# Antibody Fv variants against a Zn-dependent protease

The target was a Zn-dependent protease with an MMP-like domain.

Target sequence: MPVRMSDDDFDGLVSDALDTIPAELTDAIDNVVILVEAHNPEAPDILGLYHGVALTSRDHDYGGFLPDTITIYREPILAMCHSREQVVHEVAVTVIHEIAHHFGIDDAWLHANGWG

Starting Fv, numbered sequentially along each chain: VH: EVQLVESGGGLVQPGGSLRLSCAASGFKKFESIINWVRQAPGKGLEWVGEIRINTYGDTTHYAESVKGRFTISRDDSKNSLYLQMNSLKTEDTAVYYCARTLMIYLDDGSERLHMNPWGQGTTVTVSS VL: DIVMTQTPLSLSVTPGQPASISCKSSQSLLYSNGHTRFNWVLQKPGQSPQRLIYEVSNRASGVPDRFSGSGSGTDFTLKISRVEAEDVGVYYCMQQLTLITFGQGTKLEIK

Co-folded model of the target and the binder:
Amino acid sequence: MPVRMSDDDFDGLVSDALDTIPAELTDAIDNVVILVEAHNPEAPDILGLYHGVALTSRDHDYGGFLPDTITIYREPILAMCHSREQVVHEVAVTVIHEIAHHFGIDDAWLHANGWG
Amino acid sequence: EVQLVESGGGLVQPGGSLRLSCAASGFKKFESIINWVRQAPGKGLEWVGEIRINTYGDTTHYAESVKGRFTISRDDSKNSLYLQMNSLKTEDTAVYYCARTLMIYLDDGSERLHMNPWGQGTTVTVSS
Amino acid sequence: DIVMTQTPLSLSVTPGQPASISCKSSQSLLYSNGHTRFNWVLQKPGQSPQRLIYEVSNRASGVPDRFSGSGSGTDFTLKISRVEAEDVGVYYCMQQLTLITFGQGTKLEIK
């Protein structure tokens, strides 16, 4: 039976999940923005998405880069989880996989360390 | 994992200076605010100041009781934040904690604030 | 500055009995996005402060369901339905709307 919780409660578990990610996996990222959305309209069953947002899509008055963003999709994550502990784990796995995919980190390493 | 470890506390005379460190592995990974909070012996918690770390540059804010005397800075190469305390007074005697506020943005453009974790604290004694 | 006022400042409770702590802010803590920037923090004896309840009513991980938070605007309450020995410590309310301000703290003791 899928777990139910408020949006506020889910965001707290996201915070907990981010704290569990090993430092070596986060060394590749800097100042990444965390965004939570209900689902991705174009791919409703994906759990997360890493992407950069280029400032060149805006006016030239901006003097820097927009930060990279990791979006965490609440509805598909909750649909596959049966406890709060599973949500924390699944969010962490989602974030790690998005970082790994974006930066080319070895899938075999992820599997061997419990992040498959 | 995100962990906060304060250091640099000690005994200092009034008018002296001291620099505290907050070792914060992983903090620059996600957009966040780092706070300094102090607790005088037998007293409650008092916010001292903050540094907000973001792509467009850091911003700092300070409590009125320390403004002009304390400065918060960071060193990305060491994953550390510093609280430089100048012109110290006996009233500055306290345990000093660092604590993170993580920001999680929502699809309506708003954000939620999660103030955790807290470090273990480091003790500053200002005494003649 | 937003002033946070806690009552009582000290509370002595027989184990198994309920406890209630009130906190009032000098202005509304409702943020423009509809969230209320109010939290409860617990400092157990000899320990660092730890998050207890965030955004009025949400329990932090590991906090037992005997703890509940409520309130809105300027008036907030923390309740413990059945106090246990491990609940001793100092409870602080905290606003996060404009920087950070703590209440004076409420020391909870077991009789």

All structures and binding outcomes here came from prediction, and none was measured.

## The CDR loops and the target surface

Mutant 1 put phenylalanine in place of VH Lys29, which lay against target Thr26 and Ile29 and formed backbone hydrogen bonds with target Asn31 and Val32. Predicted affinity decreased relative to the starting design, which remained the current lead. The ring added contacts with target Val32 and Ile99, but the bond to Asn31 disappeared, as did one between VH Glu1 and target Ile21. Fitting the ring may have disturbed the backbone pairing.

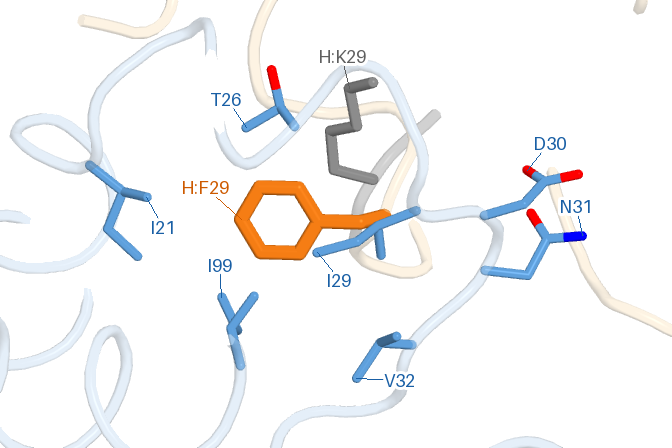
Phenylalanine (orange) in place of VH Lys29 (gray), with target residues including Thr26, Ile29, Asn31 and Val32 in blue. Only one of the repeated predictions is pictured each time, with dashes for its possible hydrogen bonds; some don't hold up in repeat predictions, and the text doesn't count them.

Mutant 2 had isoleucine in place of VH Tyr56, which grazed target Phe65 and Leu66. Predicted affinity was essentially unchanged. Isoleucine only brushed target Gly64, so one marginal contact apparently replaced another, and the edit was not kept.

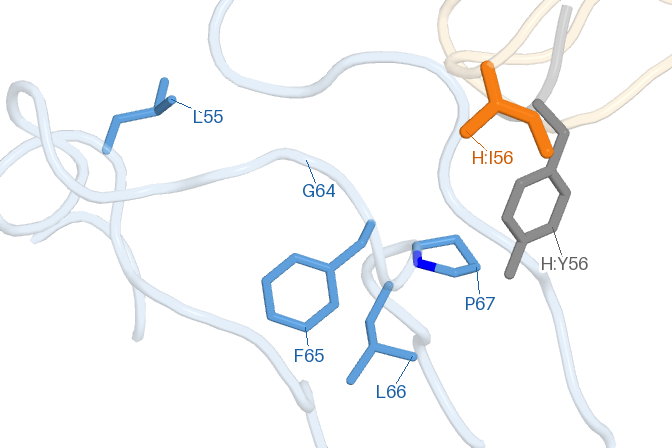
Isoleucine in place of VH Tyr56, near target Gly64, Phe65 and Leu66.

Mutant 3 carried lysine in place of VH His114, which rested on target Ser15. The edit was predicted to impair binding. Lysine lay against target Asp11 and Gly12 instead, and the hydrogen bonds from VH Glu1, VL Tyr54 and VL Ser61 to the target were lost. Positive charge near this acidic helix apparently could not offset the altered fit.

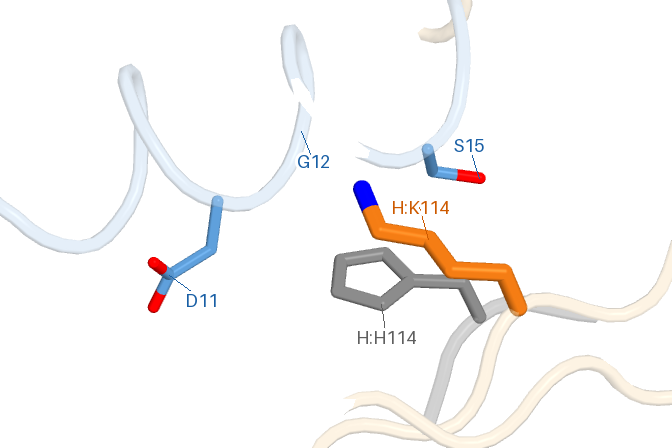
Lysine in place of VH His114, with target Asp11, Gly12 and Ser15.

In mutant 4, methionine stood in place of VH Phe30, whose ring sat among target Leu18, Ile29 and Ile34. Predicted affinity fell. Methionine reached Leu18 and Ile34 but not Ile29, and VH Glu1 and Lys28 lost their backbone bonds to the target. A flexible chain probably filled this hydrophobic patch less well than a broad ring.

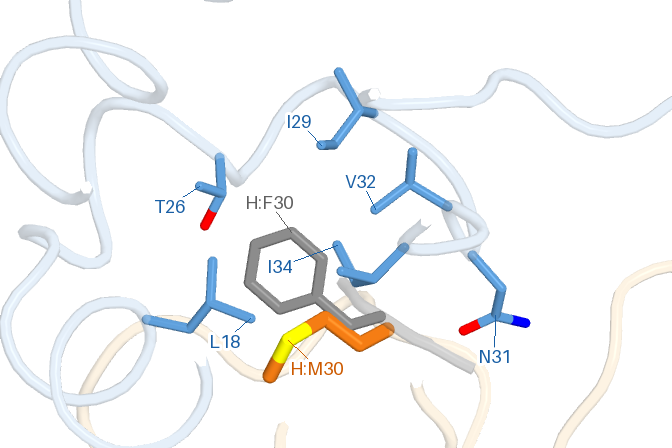
Methionine in place of VH Phe30, with target Leu18, Ile29 and Ile34.

Mutant 5 introduced aspartate in place of VL Ser61, a hydrogen-bond partner of target Asp16. Predicted affinity was lower. The bond gave way to two neighbouring carboxylates, which likely repelled each other.

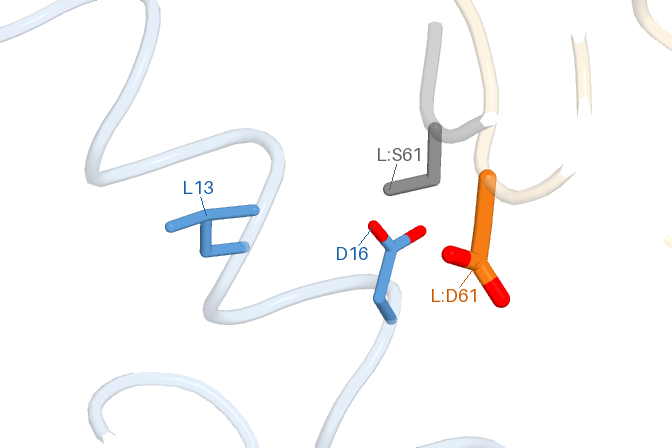
Aspartate in place of VL Ser61, with target Leu13 and Asp16.

Mutant 6 combined four VH edits: leucine in place of Glu31, phenylalanine in place of Tyr56, and asparagine in place of both Arg100 and Leu106. Glu31 had paired with the backbone of target Val32, and Arg100 had formed a salt bridge with target Asp19. Tyr56 had skimmed target Phe65 and Leu66, and Leu106 had brushed target Asp11, Leu35 and Val36.

The combination was inferior by the score. Leu31 kept the backbone bond and touched target Val33, Phe56 met target Gly64 and Phe65, and Asn106 hydrogen-bonded to target Asp11. Asn100 had no lasting partner. The lost salt bridge may have outweighed the gains, though no mutant isolated it.

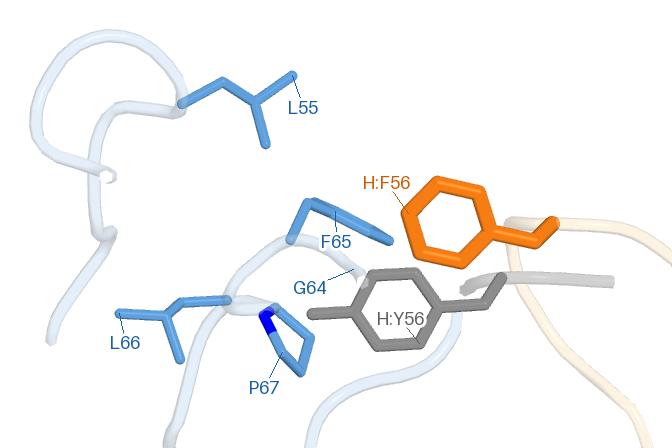
Phenylalanine in place of VH Tyr56, near target Gly64, Phe65 and Leu66.

## CDR-H1 and the helical face

Mutant 7 had serine in place of VH Phe30, valine in place of VH Glu31, lysine in place of VH Arg112 and arginine in place of VL Tyr54. Phe30 had covered the hydrophobic patch, Glu31 had bonded to target Val32, and Arg112 had formed salt bridges with target Asp8 and Asp11. Tyr54 had touched target Gly12 and bonded to the backbone of target Asp8.

Predicted affinity fell steeply. The Fv could not be placed reliably, so its new contacts were unknown. Swapping a hydrophobic ring for a small polar group was one plausible cause among the four edits.

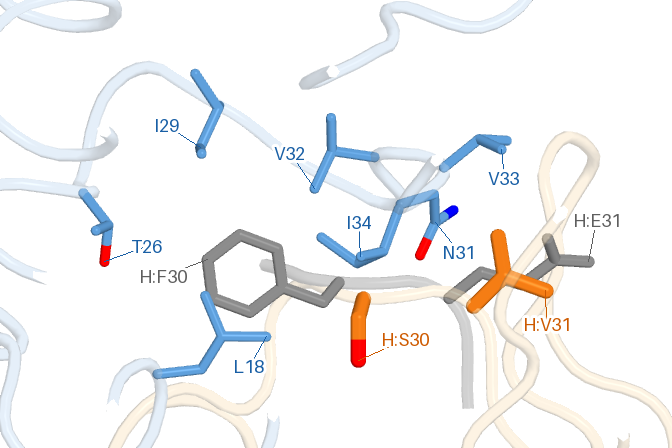
Serine and valine in place of VH Phe30 and Glu31, with target Leu18, Ile29, Val32 and Ile34.

Mutant 8 carried only leucine in place of VH Phe30, the ring contacting target Leu18, Ile29 and Ile34. Predicted affinity was far lower, and no dependable binding arrangement emerged. Together with the methionine result, this suggested that the patch needed the size and flat shape of phenylalanine as well as its hydrophobicity.

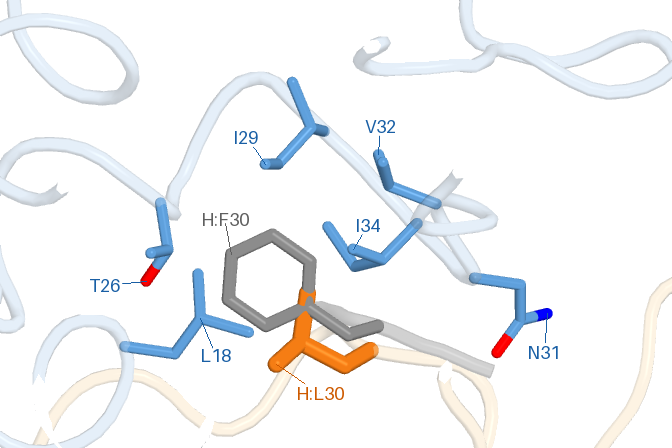
Leucine in place of VH Phe30, with target Leu18, Ile29 and Ile34.

## CDR-H3, VL and the interface rim

Mutant 9 put tyrosine in place of VH Met103, which made only glancing contact with target Ile34. Predicted affinity decreased. Tyrosine touched Ile34 just as lightly, and contacts were gained elsewhere, so the contacts did not explain the result.

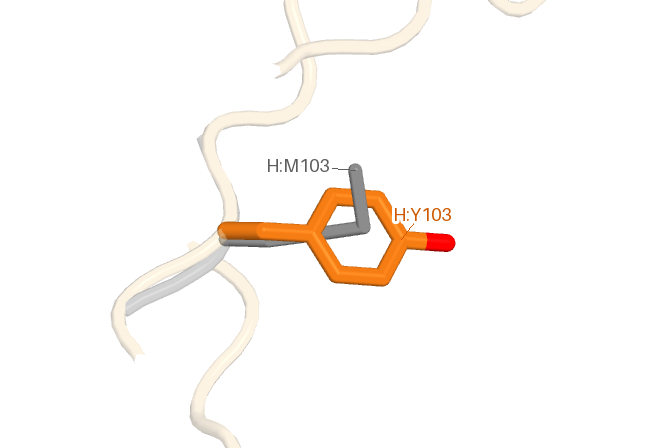
Tyrosine in place of VH Met103, with no target residue near enough to draw.

Mutant 10 combined asparagine in place of VH Glu31, glutamate in place of VH Asp107 and arginine in place of VL Tyr54. On the target, the old residues had engaged the Val32 backbone, Glu37, and the Asp8 backbone together with Gly12, respectively. Predicted affinity rose, and this mutant became the current lead.

VH Asn31 kept the backbone pairing, hydrogen-bonded to target Asn31 and touched target Val33. VL Arg54 kept the bond to the backbone of target Asp8 and added a salt bridge to its side chain. VH Glu107 lay against target Glu37, bringing like charges close. The new polar pairings plausibly outweighed that repulsion, but the edits' contributions could not be separated.

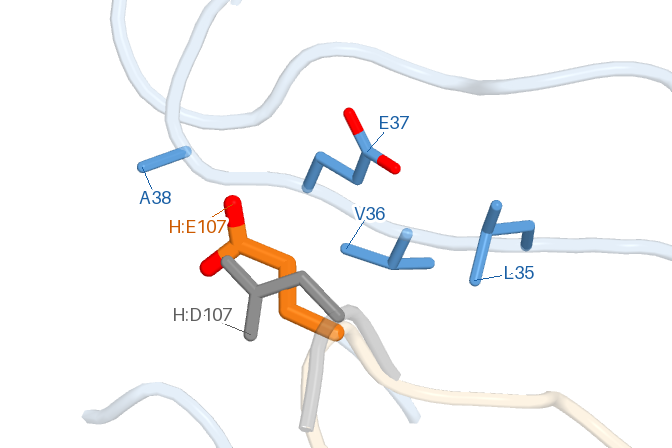
Glutamate in place of VH Asp107, with target Val36, Glu37 and Ala38.

Mutant 11 added aspartate in place of VL Tyr31, which had no persistent contact with the target. The edit was predicted to improve binding and joined the current lead. Aspartate made no lasting contact either, leaving the gain unexplained.

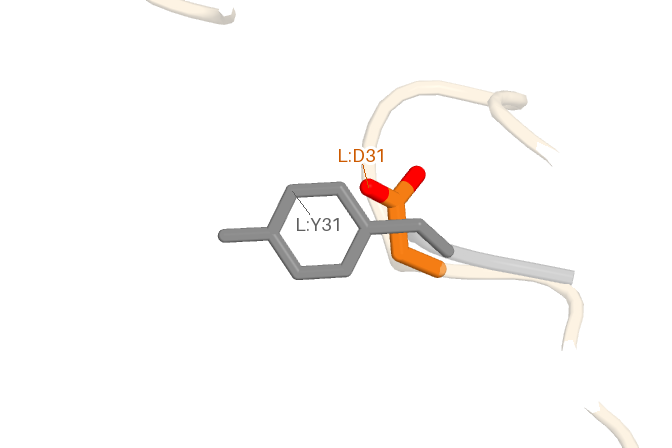
Aspartate in place of VL Tyr31, with no target residue near enough to draw.

## The VH loops along the target strand

Mutant 12 had four VH edits: alanine in place of Phe30, arginine in place of Asn54, lysine in place of Tyr56 and asparagine in place of Leu106. In the current lead, Phe30 contacted target Leu18, Ile29, Ile34 and Val95, while Tyr56 leaned on target Phe65 and bonded to its backbone. Asn54 grazed target Asn31, and Leu106 grazed target Asp11, Leu35 and Val36.

Predicted affinity decreased sharply, and the complex was too uncertain to interpret. Removal of the Phe30 ring was the likeliest cause, given the single edits there, although the other changes may have contributed.

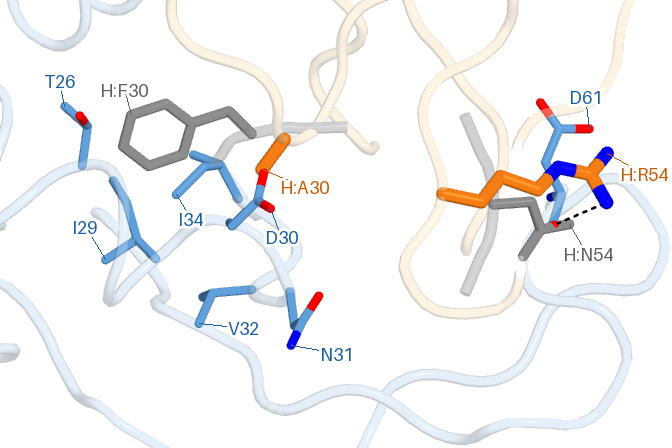
Alanine and arginine in place of VH Phe30 and Asn54, with target Ile29, Asn31 and Ile34.

Mutant 13, also confined to VH, put glycine in place of Asn31, proline in place of Tyr105, serine in place of Glu107 and isoleucine in place of His114. VH Asn31 had engaged target Asn31, Val32 and Val33. Tyr105 had lain over target Val33 and Leu35 and formed backbone bonds with target Ile34 and Val36. Glu107 and His114 had touched target Glu37 and Ser15, respectively.

This mutant was far inferior by the score and yielded no trustworthy placement. Proline lacks a backbone amide hydrogen and glycine adds flexibility, so either might have undermined pairing with the target strand.

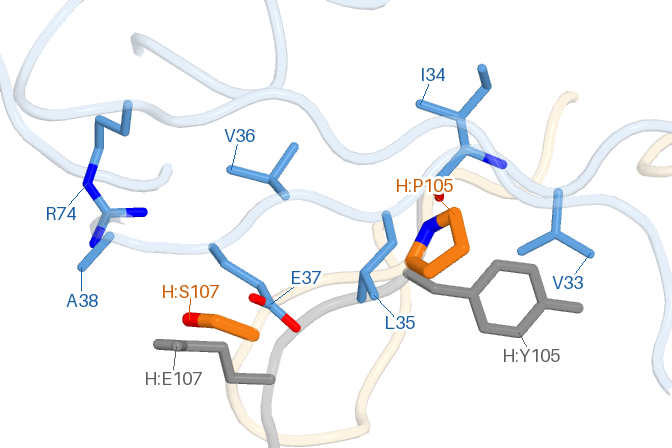
Proline and serine in place of VH Tyr105 and Glu107, overlaid on the earlier design's pose beside target Val33 through Ala38.

Mutant 14 carried isoleucine in place of VH Met103, which still only brushed target Ile34. Predicted affinity held about level, and the current lead stayed. Isoleucine made the same faint contact, suggesting that either aliphatic side chain could serve here.

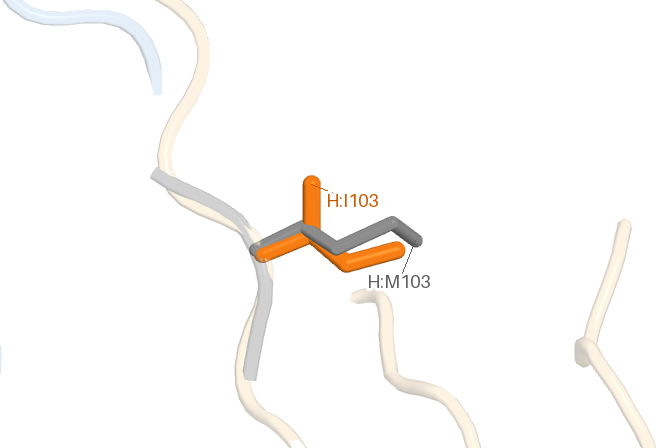
Isoleucine in place of VH Met103, with no target residue near enough to draw.

Mutant 15 combined, in VH, arginine in place of Lys28, aspartate in place of Tyr56, and isoleucine in place of both Tyr105 and His114. Lys28 had made a backbone bond with target Asn31, and Tyr56 had engaged target Phe65. Tyr105 had run along target Val33 through Val36, and His114 had rested on target Ser15. Predicted affinity increased, and all four edits entered the current lead.

Ile105 preserved the backbone bonds to target Ile34 and Val36 and the contact with Leu35, while Ile114 stayed on target Ser15. Arg28 and Asp56 had no stable partners, and VH Asn116 lost a hydrogen bond to target Asp19, but VH Ile104 gained contacts with target Asp11 and Val36. Isoleucine favors extended backbones and may have seated CDR-H3 better, though no single edit could be credited.

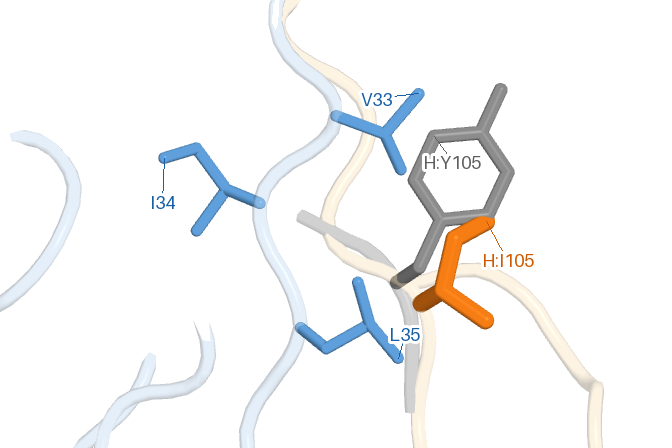
Isoleucine in place of VH Tyr105, with target Val33, Ile34 and Leu35.

## The whole interface

Mutant 15 was the best design overall, with a confidently modelled interface and far higher predicted affinity than the start. It carried VH Arg28, Asn31, Asp56, Ile105, Glu107 and Ile114, along with VL Asp31 and Arg54.

Final Fv: VH: EVQLVESGGGLVQPGGSLRLSCAASGFRKFNSIINWVRQAPGKGLEWVGEIRINTDGDTTHYAESVKGRFTISRDDSKNSLYLQMNSLKTEDTAVYYCARTLMIILEDGSERLIMNPWGQGTTVTVSS VL: DIVMTQTPLSLSVTPGQPASISCKSSQSLLDSNGHTRFNWVLQKPGQSPQRLIREVSNRASGVPDRFSGSGSGTDFTLKISRVEAEDVGVYYCMQQLTLITFGQGTKLEIK

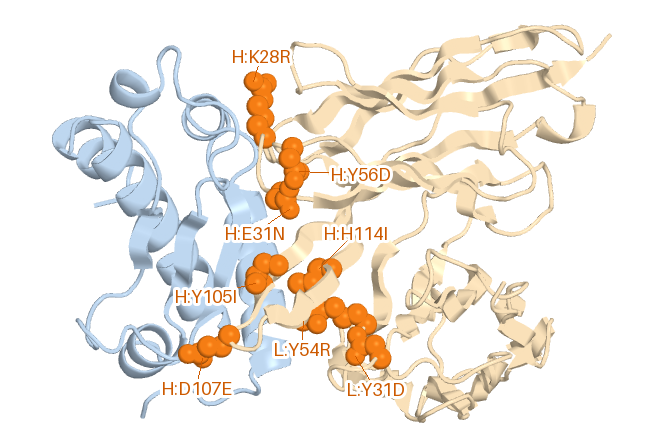
The final complex, with the target pale blue, the Fv pale orange and side chains that differ from the start as orange spheres.

The predictions favored phenylalanine at VH 30, against target Leu18, Ile29, Ile34 and Val95. They also favored backbone pairing along target Asn31 through Val36, supplied by VH Lys29, Asn31 and Ile105, with hydrophobic VH Leu102 and Ile104 packed alongside. Position 105 did not need an aromatic ring.

On the acidic helix, the favored design set VH Arg112 against target Asp8 and Asp11, VL Arg54 against target Asp8, VL Arg51 and neutral Ser61 against target Asp16, and VH Arg100 against target Asp19. Histidine or isoleucine at VH 114 maintained contact with target Ser15.

The predictions argued against replacing VH Phe30, even with leucine or methionine, and against phenylalanine at VH 29, tyrosine at VH 103, lysine at VH 114 and aspartate at VL 61. Proline at VH 105 and loss of VH Arg100 also looked unfavorable, though that evidence came only from combined edits.